Mutations of a 64-residue minibinder against Treponema endoribonuclease YbeY

The target is the endoribonuclease YbeY from Treponema.

Target sequence: MADRIAVSLSENAALPSWIENVAPFTQKALGVLGFSGEEISILLCDDAYMAFLNKTYRGIEGATDVLSFENGTSYIDEEGTEWKCAGDIAISLDTLSKNAAAFETDEDSELKRLIVHGLLHLNGYDHGKEHIEEGKAPECDMLVIQEQVLAKLCGEKIIG

Starting minibinder sequence: DDDDLKITITILSKQPDIWNIKVSIYDDDDNLVRTLNLSYYPKEGKIVVRYFKDGKLYRDTFKQ

Predicted complex (target, then binder):
Amino acid sequence: MADRIAVSLSENAALPSWIENVAPFTQKALGVLGFSGEEISILLCDDAYMAFLNKTYRGIEGATDVLSFENGTSYIDEEGTEWKCAGDIAISLDTLSKNAAAFETDEDSELKRLIVHGLLHLNGYDHGKEHIEEGKAPECDMLVIQEQVLAKLCGEKIIG
Amino acid sequence: DDDDLKITITILSKQPDIWNIKVSIYDDDDNLVRTLNLSYYPKEGKIVVRYFKDGKLYRDTFKQ
Repeated sequence: MADRIAVSLSENAALPSWIENVAPFTQKALGVLGFSGEEISILLCDDAYMAFLNKTYRGIEGATDVLSFENGTSYIDEEGTEWKCAGDIAISLDTLSKNAAAFETDEDSELKRLIVHGLLHLNGYDHGKEHIEEGKAPECDMLVIQEQVLAKLCGEKIIG
Repeated sequence: DDDDLKITITILSKQPDIWNIKVSIYDDDDNLVRTLNLSYYPKEGKIVVRYFKDGKLYRDTFKQ
């Protein structure tokens, strides 16, 4: 059973040539993490829209690289398969480019990190407010798992 | 002064169980007026429309 990956672009975001690679990578990352039967929505956006989200949901001015919006509901499809709607991951393509340049790394490596980071948040991890909910791992455990997953996926490319 | 809109459809990704589609709507001067993000679920005949209103992401589901 695969996972369902919705992929969206905000109104003013430029269409990436590599967008078709986002869903396959995300499915592989969920598999490495040991999750299946999940539905994940990934929104690729510009800094303007990300700043709007950050202000609206966090009360913080400016864009950030990734935001996660947990859902946690489920549905059953017509074949009787249950799908868990884990939530949404918003990623700013503008901040991605800026951070890759600033960190002297490539955009592919940074994008993969942001996706895995978002997946961990949607699946009960939180690095910024430890123990907000029972069952969430401390920040250091999340970052360790993140790097282990990325190491297992080092041969996978989104941006090529 | 013609108010006809031009619509383009772009497939963003195709998975066996879900197709992700961007619908772009342009005015007659080729200015982008609106973008809709659709997820089509072929096995279920279901479409989920994702759009942004007042800074919130909304999902409307339509079944055939």

All structures and binding effects described here are computed inferences, not experimental observations.

The first design combines Asp17→Tyr and Ile18→Phe, and it ranks far worse than the starting binder. Asp17, in a loop, packs against the target's Arg4, while Ile18, on the second strand, packs against the target's Arg4, Ile5 and Ala6. With both aromatic replacements, the binder has no reliable predicted placement, so no new contacts can be described. Two much larger side chains may crowd this edge, but their separate effects are unknown. The starting binder remains the working design.

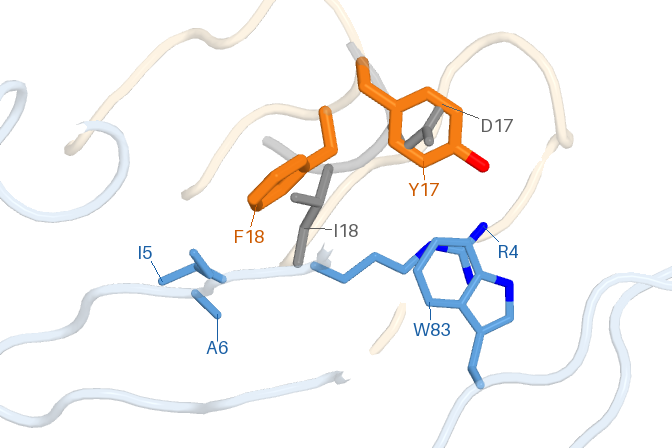
Close-up of Asp17→Tyr and Ile18→Phe near the target's Arg4, Ile5, Ala6 and Trp83, with old side chains gray, new ones orange and target residues blue. In every panel, a dashed line is a polar contact in that particular model; the text goes by what most predictions agree on, which may be fewer bonds.

The next design carries Glu44→Gln and Phe52→Trp, and it ranks worse. In the working design, loop residue Glu44 forms a salt bridge with the target's Arg4, although it also lies near the like-charged Asp77. Phe52, on the fourth strand, packs against the target's Ser10, Leu43 and Tyr49. The prediction again settles on no dependable pose. Glutamine is neutral and cannot keep the salt bridge, which may contribute, but the tryptophan could matter as well. The starting binder is kept.

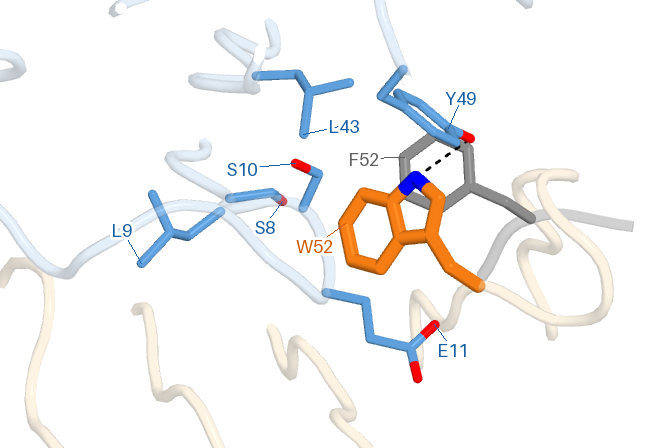
Close-up of Phe52→Trp near the target's Ser8, Leu9, Ser10, Glu11, Leu43 and Tyr49.

Asn20→Tyr and Phe52→Glu come together in the following design, for which predicted affinity decreases greatly. Asn20, on the second strand, packs against the target's Ala6 and Val7, and its side chain hydrogen-bonds to the backbone of the target's Ile5 and Val7. Phe52 still has the hydrophobic and aromatic neighbors described above. The mutant's arrangement cannot be predicted with confidence. One plausible problem is a charged glutamate replacing an aromatic ring beside Leu43 and Tyr49 of the target, though tyrosine at 20 may also hurt. Neither mutation is retained.

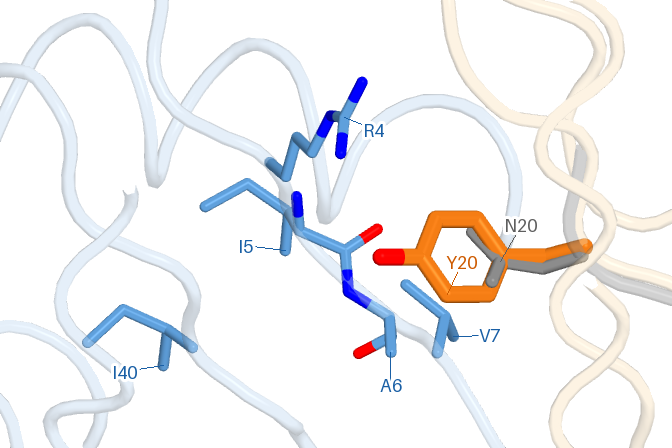
Close-up of Asn20→Tyr, laid onto the earlier design's pose, near the target's Arg4, Ile5, Ala6, Val7 and Ile40.

Ile18→Met and Lys46→Arg are introduced next, and the design ranks far better. Met18 touches the target's Ile5 and Ala6 only lightly, less than Ile18 did. On the fourth strand, Lys46 has slight contact with the target's Tyr75, whereas Arg46 packs against Tyr75 and Asp77, despite lying near the like-charged Arg4. Elsewhere, the binder's Leu12 gains packing on the target's Ser8 and Leu9. Arginine's larger contact surface may help, but the pair was not separated. Both mutations carry forward into the new working design.

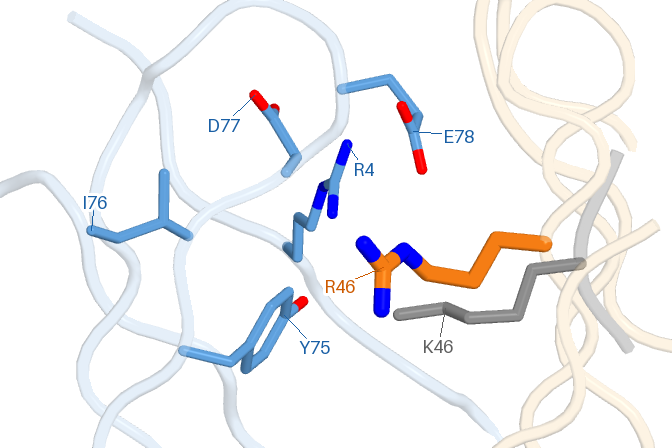
Close-up of Lys46→Arg near the target's Arg4, Tyr75, Ile76, Asp77 and Glu78.

To this background the next design adds Ser13→Tyr and Lys56→Asp, and it ranks worse. Ser13, on the first strand, packs against the target's Glu20; Tyr13 reaches further, packing on Val7, Ile19 and Glu20. On the fifth strand, Lys56 packs against the target's Thr56, but Asp56 makes only faint contact with Tyr57. The binder's Arg50 gains a salt bridge with the target's Asp88, while Lys22 loses its packing on Leu9. The added tyrosine contacts evidently do not ensure a better prediction, and the contact changes do not clearly explain the decline. The working design is unchanged.

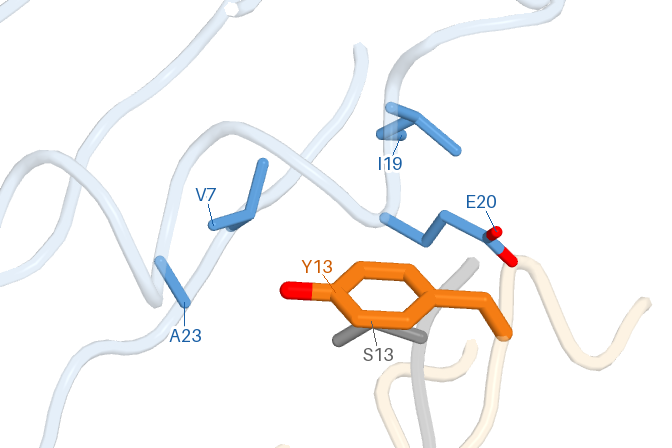
Close-up of Ser13→Tyr near the target's Val7, Ile19, Glu20 and Ala23.

Asp28→Glu and Leu57→Phe form the next pair, and together they are expected to help. Residue 28 sits in a loop and has no steady target contact before or after the change. Leu57, on the fifth strand, packs against the target's Leu53, Phe69 and Asp88, and its backbone hydrogen-bonds to Tyr57. Phe57 keeps the packing and adds Leu43, although that hydrogen bond is no longer seen. The larger aromatic side chain may suit this hydrophobic patch, but the pair leaves its share of the gain unproven. Both mutations enter the working design.

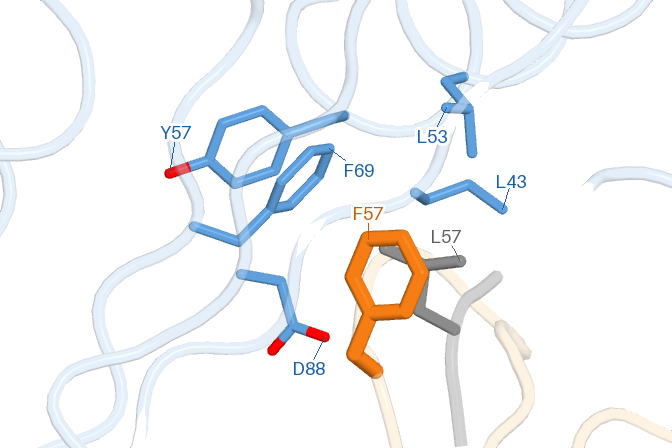
Close-up of Leu57→Phe near the target's Leu43, Leu53, Tyr57, Phe69 and Asp88.

Arg50→Trp and Arg59→Gln are then tested together, and the design ranks far worse. Both arginines, on the fourth and fifth strands, form salt bridges with the target's Glu39; Arg50 also packs on Ala6, and Arg59 on Cys85. No trustworthy pose emerges for the mutant. Both replacements remove a positive charge opposite an acidic residue, which plausibly weakens the predicted interface, although the loss cannot be divided between them. The two arginines stay.

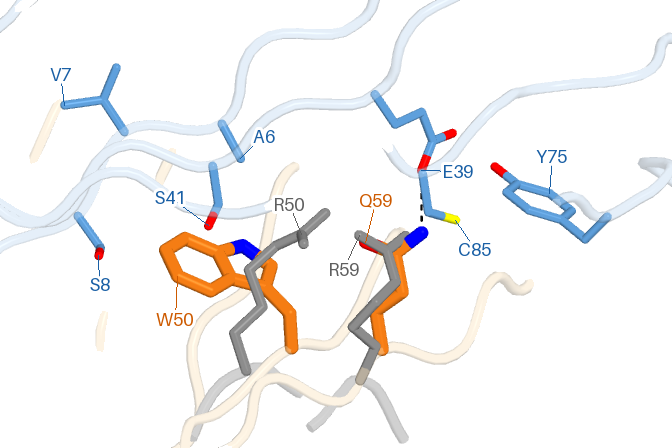
Close-up of Arg50→Trp and Arg59→Gln near the target's Ala6, Val7, Ser8, Glu39, Ser41, Tyr75 and Cys85.

With Ser39→Asp and Phe52→Trp, predicted affinity decreases greatly. Residue 39, on the third strand, only grazes the target's Ala6 in either form. The binder's Phe52 now packs against the target's Phe52, Leu53, Thr56 and Phe69, whereas Trp52 retains only Leu53 and Phe69. Packing by the binder's Thr10, Ser13 and Met18 on the target's Leu15, Val7 and Arg4 also disappears. The bulkier ring may fit this pocket less well, but the new aspartate prevents a firm assignment. The working design keeps Ser39 and Phe52.

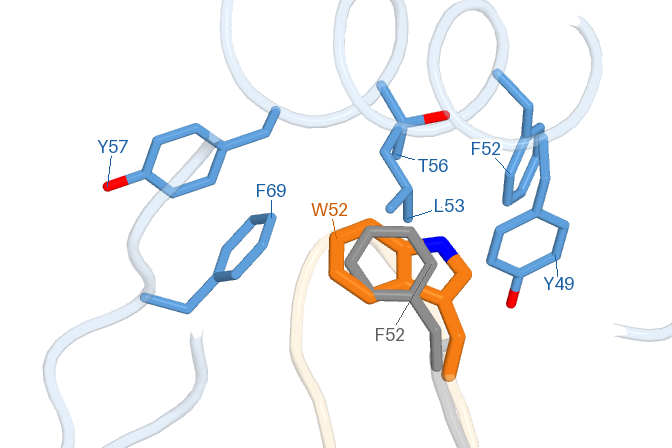
Close-up of Phe52→Trp near the target's Tyr49, Phe52, Leu53, Thr56, Tyr57 and Phe69.

Leu12→Gly and Gly55→Arg produce a design that ranks far worse. Leu12, on the first strand, packs against the target's Ser8, Leu9 and Ile19; Gly12 retains only slight contact with Leu15 and Ile19. In a loop, Gly55 lightly touches Thr56, Tyr57 and Phe69 of the target, while Arg55 packs on Thr56. Removing leucine's hydrophobic side chain is a likely cost, though the arginine could add its own. Neither change is carried forward.

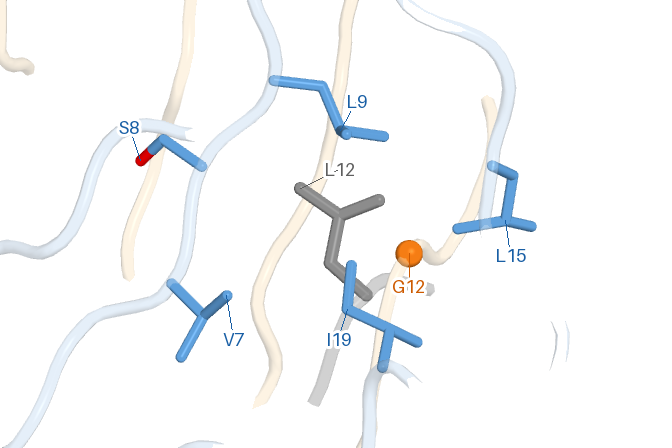
Close-up of Leu12→Gly near the target's Val7, Ser8, Leu9, Leu15 and Ile19.

Leu32→Glu and Arg59→Ile are expected to hurt when combined. Loop residue Leu32 packs on the target's Glu11; Glu32 keeps that packing and adds a side-chain hydrogen bond to the backbone of Asn12. At position 59, isoleucine gives up the salt bridge with the target's Glu39 and the packing on Cys85, leaving only a light touch on Asn71. Loss of the positive charge may outweigh the new hydrogen bond, but a glutamate beside the target's acidic Glu11 could also be unfavorable. The working design stands.

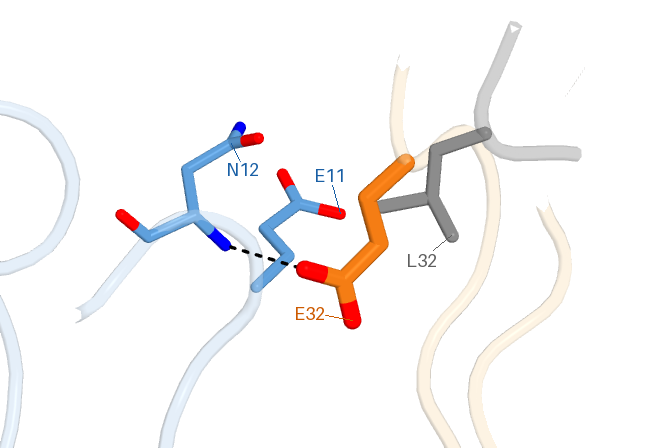
Close-up of Leu32→Glu near the target's Glu11 and Asn12.

Gln15→Ala and Ser39→Glu come next, and this design ranks worse. On the first strand, Gln15 packs on the target's Ala23 and uses its side chain to hydrogen-bond to the backbone of Ile5; Ala15 has no steady target contact. Glu39 of the binder packs on the target's Ala6 but lies near the target's own Glu39. Both a lost polar contact and a pair of like charges could contribute, and the design does not distinguish them. Gln15 and Ser39 are retained.

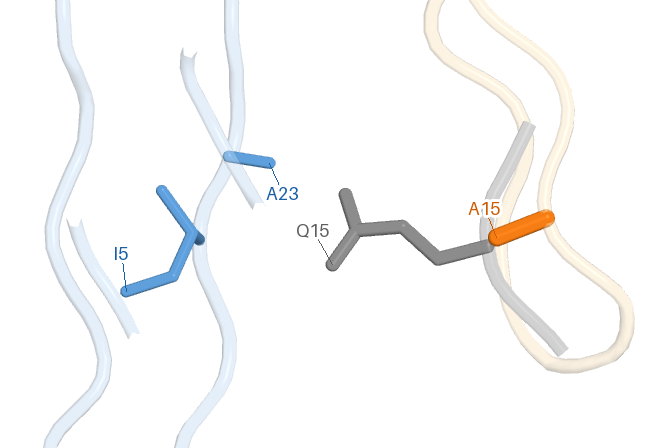
Close-up of Gln15→Ala near the target's Ile5 and Ala23.

For Thr35→Val with Glu44→Asp, predicted affinity is essentially unchanged. On the third strand, both Thr35 and Val35 pack on the target's Glu11. Glu44 forms a salt bridge with the target's Arg4 and packs on Asp77 and Glu78; Asp44 keeps only the Glu78 packing, beside a like charge. The binder's Asp17 regains packing on Arg4, which may partly compensate for the lost salt bridge. With no predicted advantage, the mutations are not adopted.

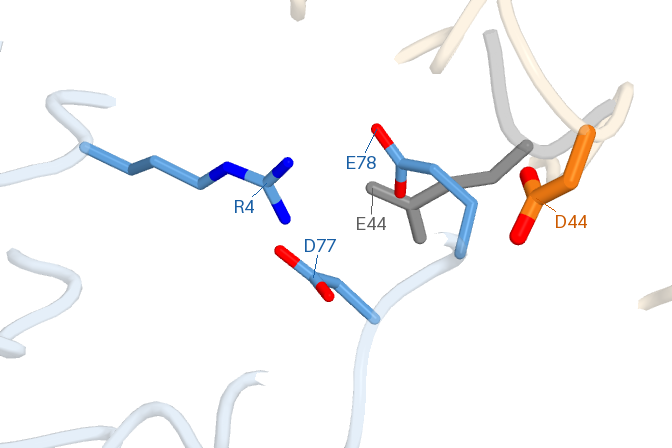
Close-up of Glu44→Asp near the target's Arg4, Asp77 and Glu78.

The combination of Tyr41→Leu and Phe57→Leu ranks far worse. Tyr41, on the third strand, packs on the target's Arg4 and hydrogen-bonds to Glu39; Leu41 keeps the packing but not the hydrogen bond. Returning residue 57 to leucine loses packing on the target's Leu43 and Leu53, leaving Phe69 and Asp88. Because leucine at 57 belonged to an earlier working design, the large drop may owe much to losing tyrosine's polar group, though the pair does not prove it. Both aromatic residues remain.

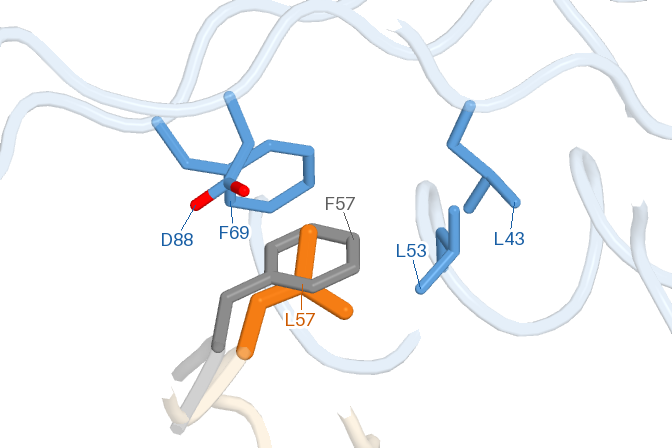
Close-up of Phe57→Leu near the target's Leu43, Leu53, Phe69 and Asp88.

Two neighboring positions on the third strand change in Thr35→Ile and Asn37→Ile, and predicted affinity decreases greatly. Thr35 packs on the target's Glu11, while Asn37 packs on Ser8 and its side chain hydrogen-bonds to the backbone of Leu9. The mutant has no confidently predicted pose. Isoleucine's side chain cannot form asparagine's hydrogen bond, a likely contributor, but the effect of Ile35 is not isolated. The working design is left alone.

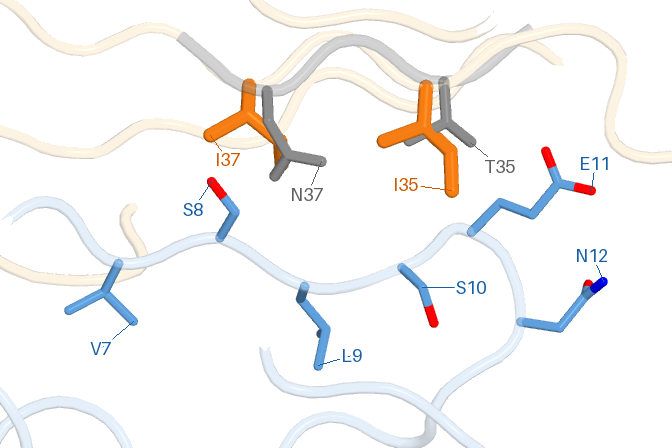
Close-up of Thr35→Ile and Asn37→Ile, laid onto the earlier design's pose, near the target's Val7, Ser8, Leu9, Ser10, Glu11 and Asn12.

Leu12→Phe and Asn37→Glu also give a design that ranks far worse. The mutations alter Leu12's packing on the target's Ser8, Leu9 and Ile19, and Asn37's contacts with Ser8 and Leu9. Again, the binder's placement is too uncertain to list replacements for them. Phenylalanine is bulkier and glutamate adds a negative charge, so either could disturb the fit. Leu12 and Asn37 are kept.

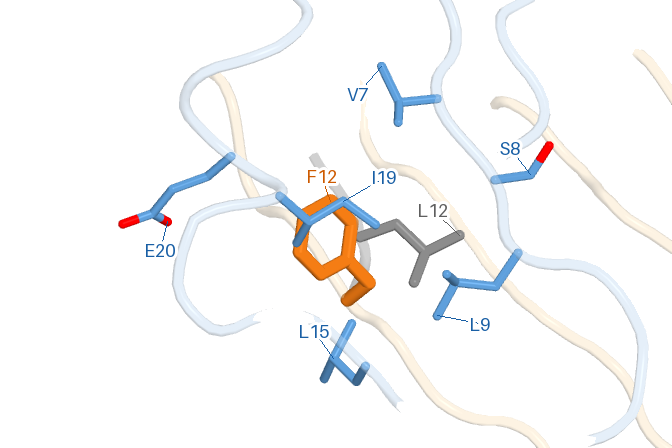
Close-up of Leu12→Phe near the target's Val7, Ser8, Leu9, Leu15, Ile19 and Glu20.

A further design pairs Asn37→Met with Arg59→Ser and is expected to hurt binding strongly. The original Asn37 contacts the target's Ser8 and Leu9, while Arg59 pairs with Glu39 and packs on Cys85. No convincing pose is predicted after the changes. Methionine lacks asparagine's amide, and serine lacks arginine's charge; both losses are plausible causes, but they remain entangled. The design is set aside.

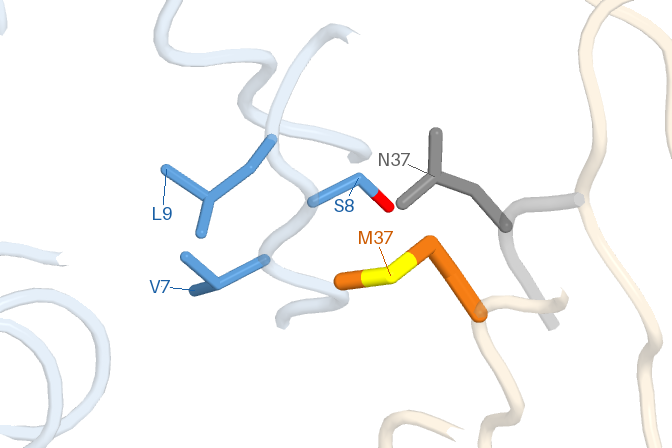
Close-up of Asn37→Met near the target's Val7, Ser8 and Leu9.

Met18→Gln and Asn20→Asp leave the ranking about level. On the second strand, Gln18 exchanges packing on the target's Arg4, Ile5 and Ala6 for a side-chain hydrogen bond to the backbone of Ile5. Asp20 keeps the packing on Ala6 and Val7 and the hydrogen bond to Val7's backbone, but not the one to Ile5's. The new polar contact may offset some of the losses. The working design is retained.

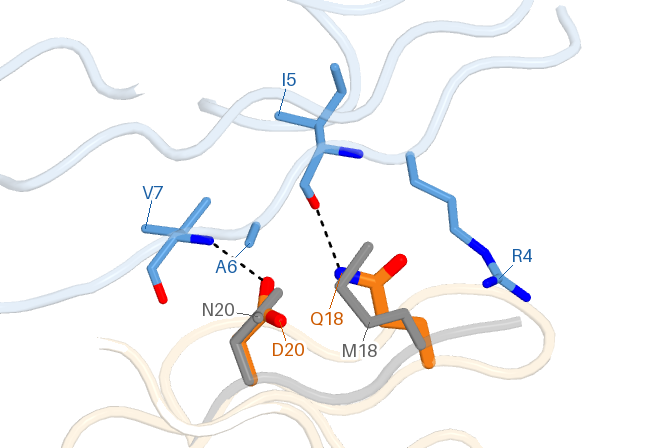
Close-up of Met18→Gln and Asn20→Asp near the target's Arg4, Ile5, Ala6 and Val7.

The best design overall is therefore the one carrying Ile18→Met, Asp28→Glu, Lys46→Arg and Leu57→Phe, and it ranks far better than the starting binder.

Best minibinder sequence: DDDDLKITITILSKQPDMWNIKVSIYDEDDNLVRTLNLSYYPKEGRIVVRYFKDGKFYRDTFKQ

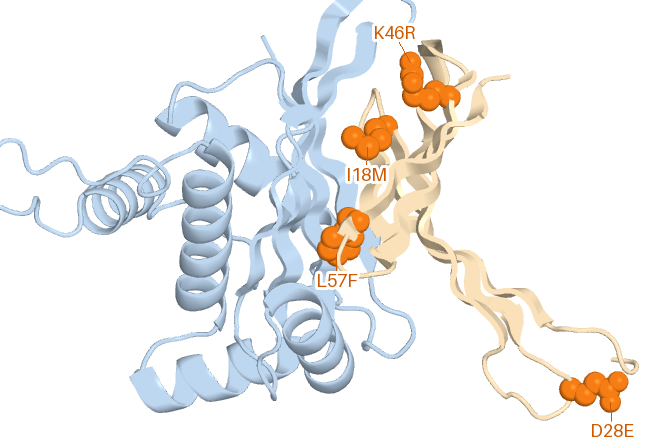
The whole final complex, with the target pale blue, the binder pale orange, and the side chains that differ from the start shown as orange spheres.

For this target, the predictions favor a binder that matches the exposed strand spanning Arg4 to Leu9 with both polar and hydrophobic side chains. Asn37 is a consistent preference: isoleucine, glutamate and methionine all accompany large declines, though always beside another mutation. Position 20 appears to accept asparagine or aspartate, while tyrosine appears in a much poorer pair. Gln15 offers a useful polar contact, and position 18 seems to tolerate methionine or glutamine. Leu12 suits the hydrophobic surface near Leu9 and Ile19 of the target; both glycine and phenylalanine occur in far weaker designs.

Around the target's Glu39, the predictions favor positive charge at binder positions 50 and 59 and a tyrosine at 41. Every replacement of Arg59 accompanies a decline, but none was tested alone. Arg46 is favored near Tyr75 and Asp77 as part of a successful pair. Glu44 can pair with the target's Arg4, yet aspartate there costs nothing overall in its combination.

Against the hydrophobic patch containing Leu43, Leu53 and Phe69, phenylalanine is the favored choice at both 52 and 57. Tryptophan or glutamate at 52 is best avoided, with the caution that each came with a partner. More generally, extra contact alone is a poor guide, as Tyr13 shows. The predictions favor keeping the matched charges and side-chain hydrogen bonds, and avoiding added bulk or negative charge where the present fit already works.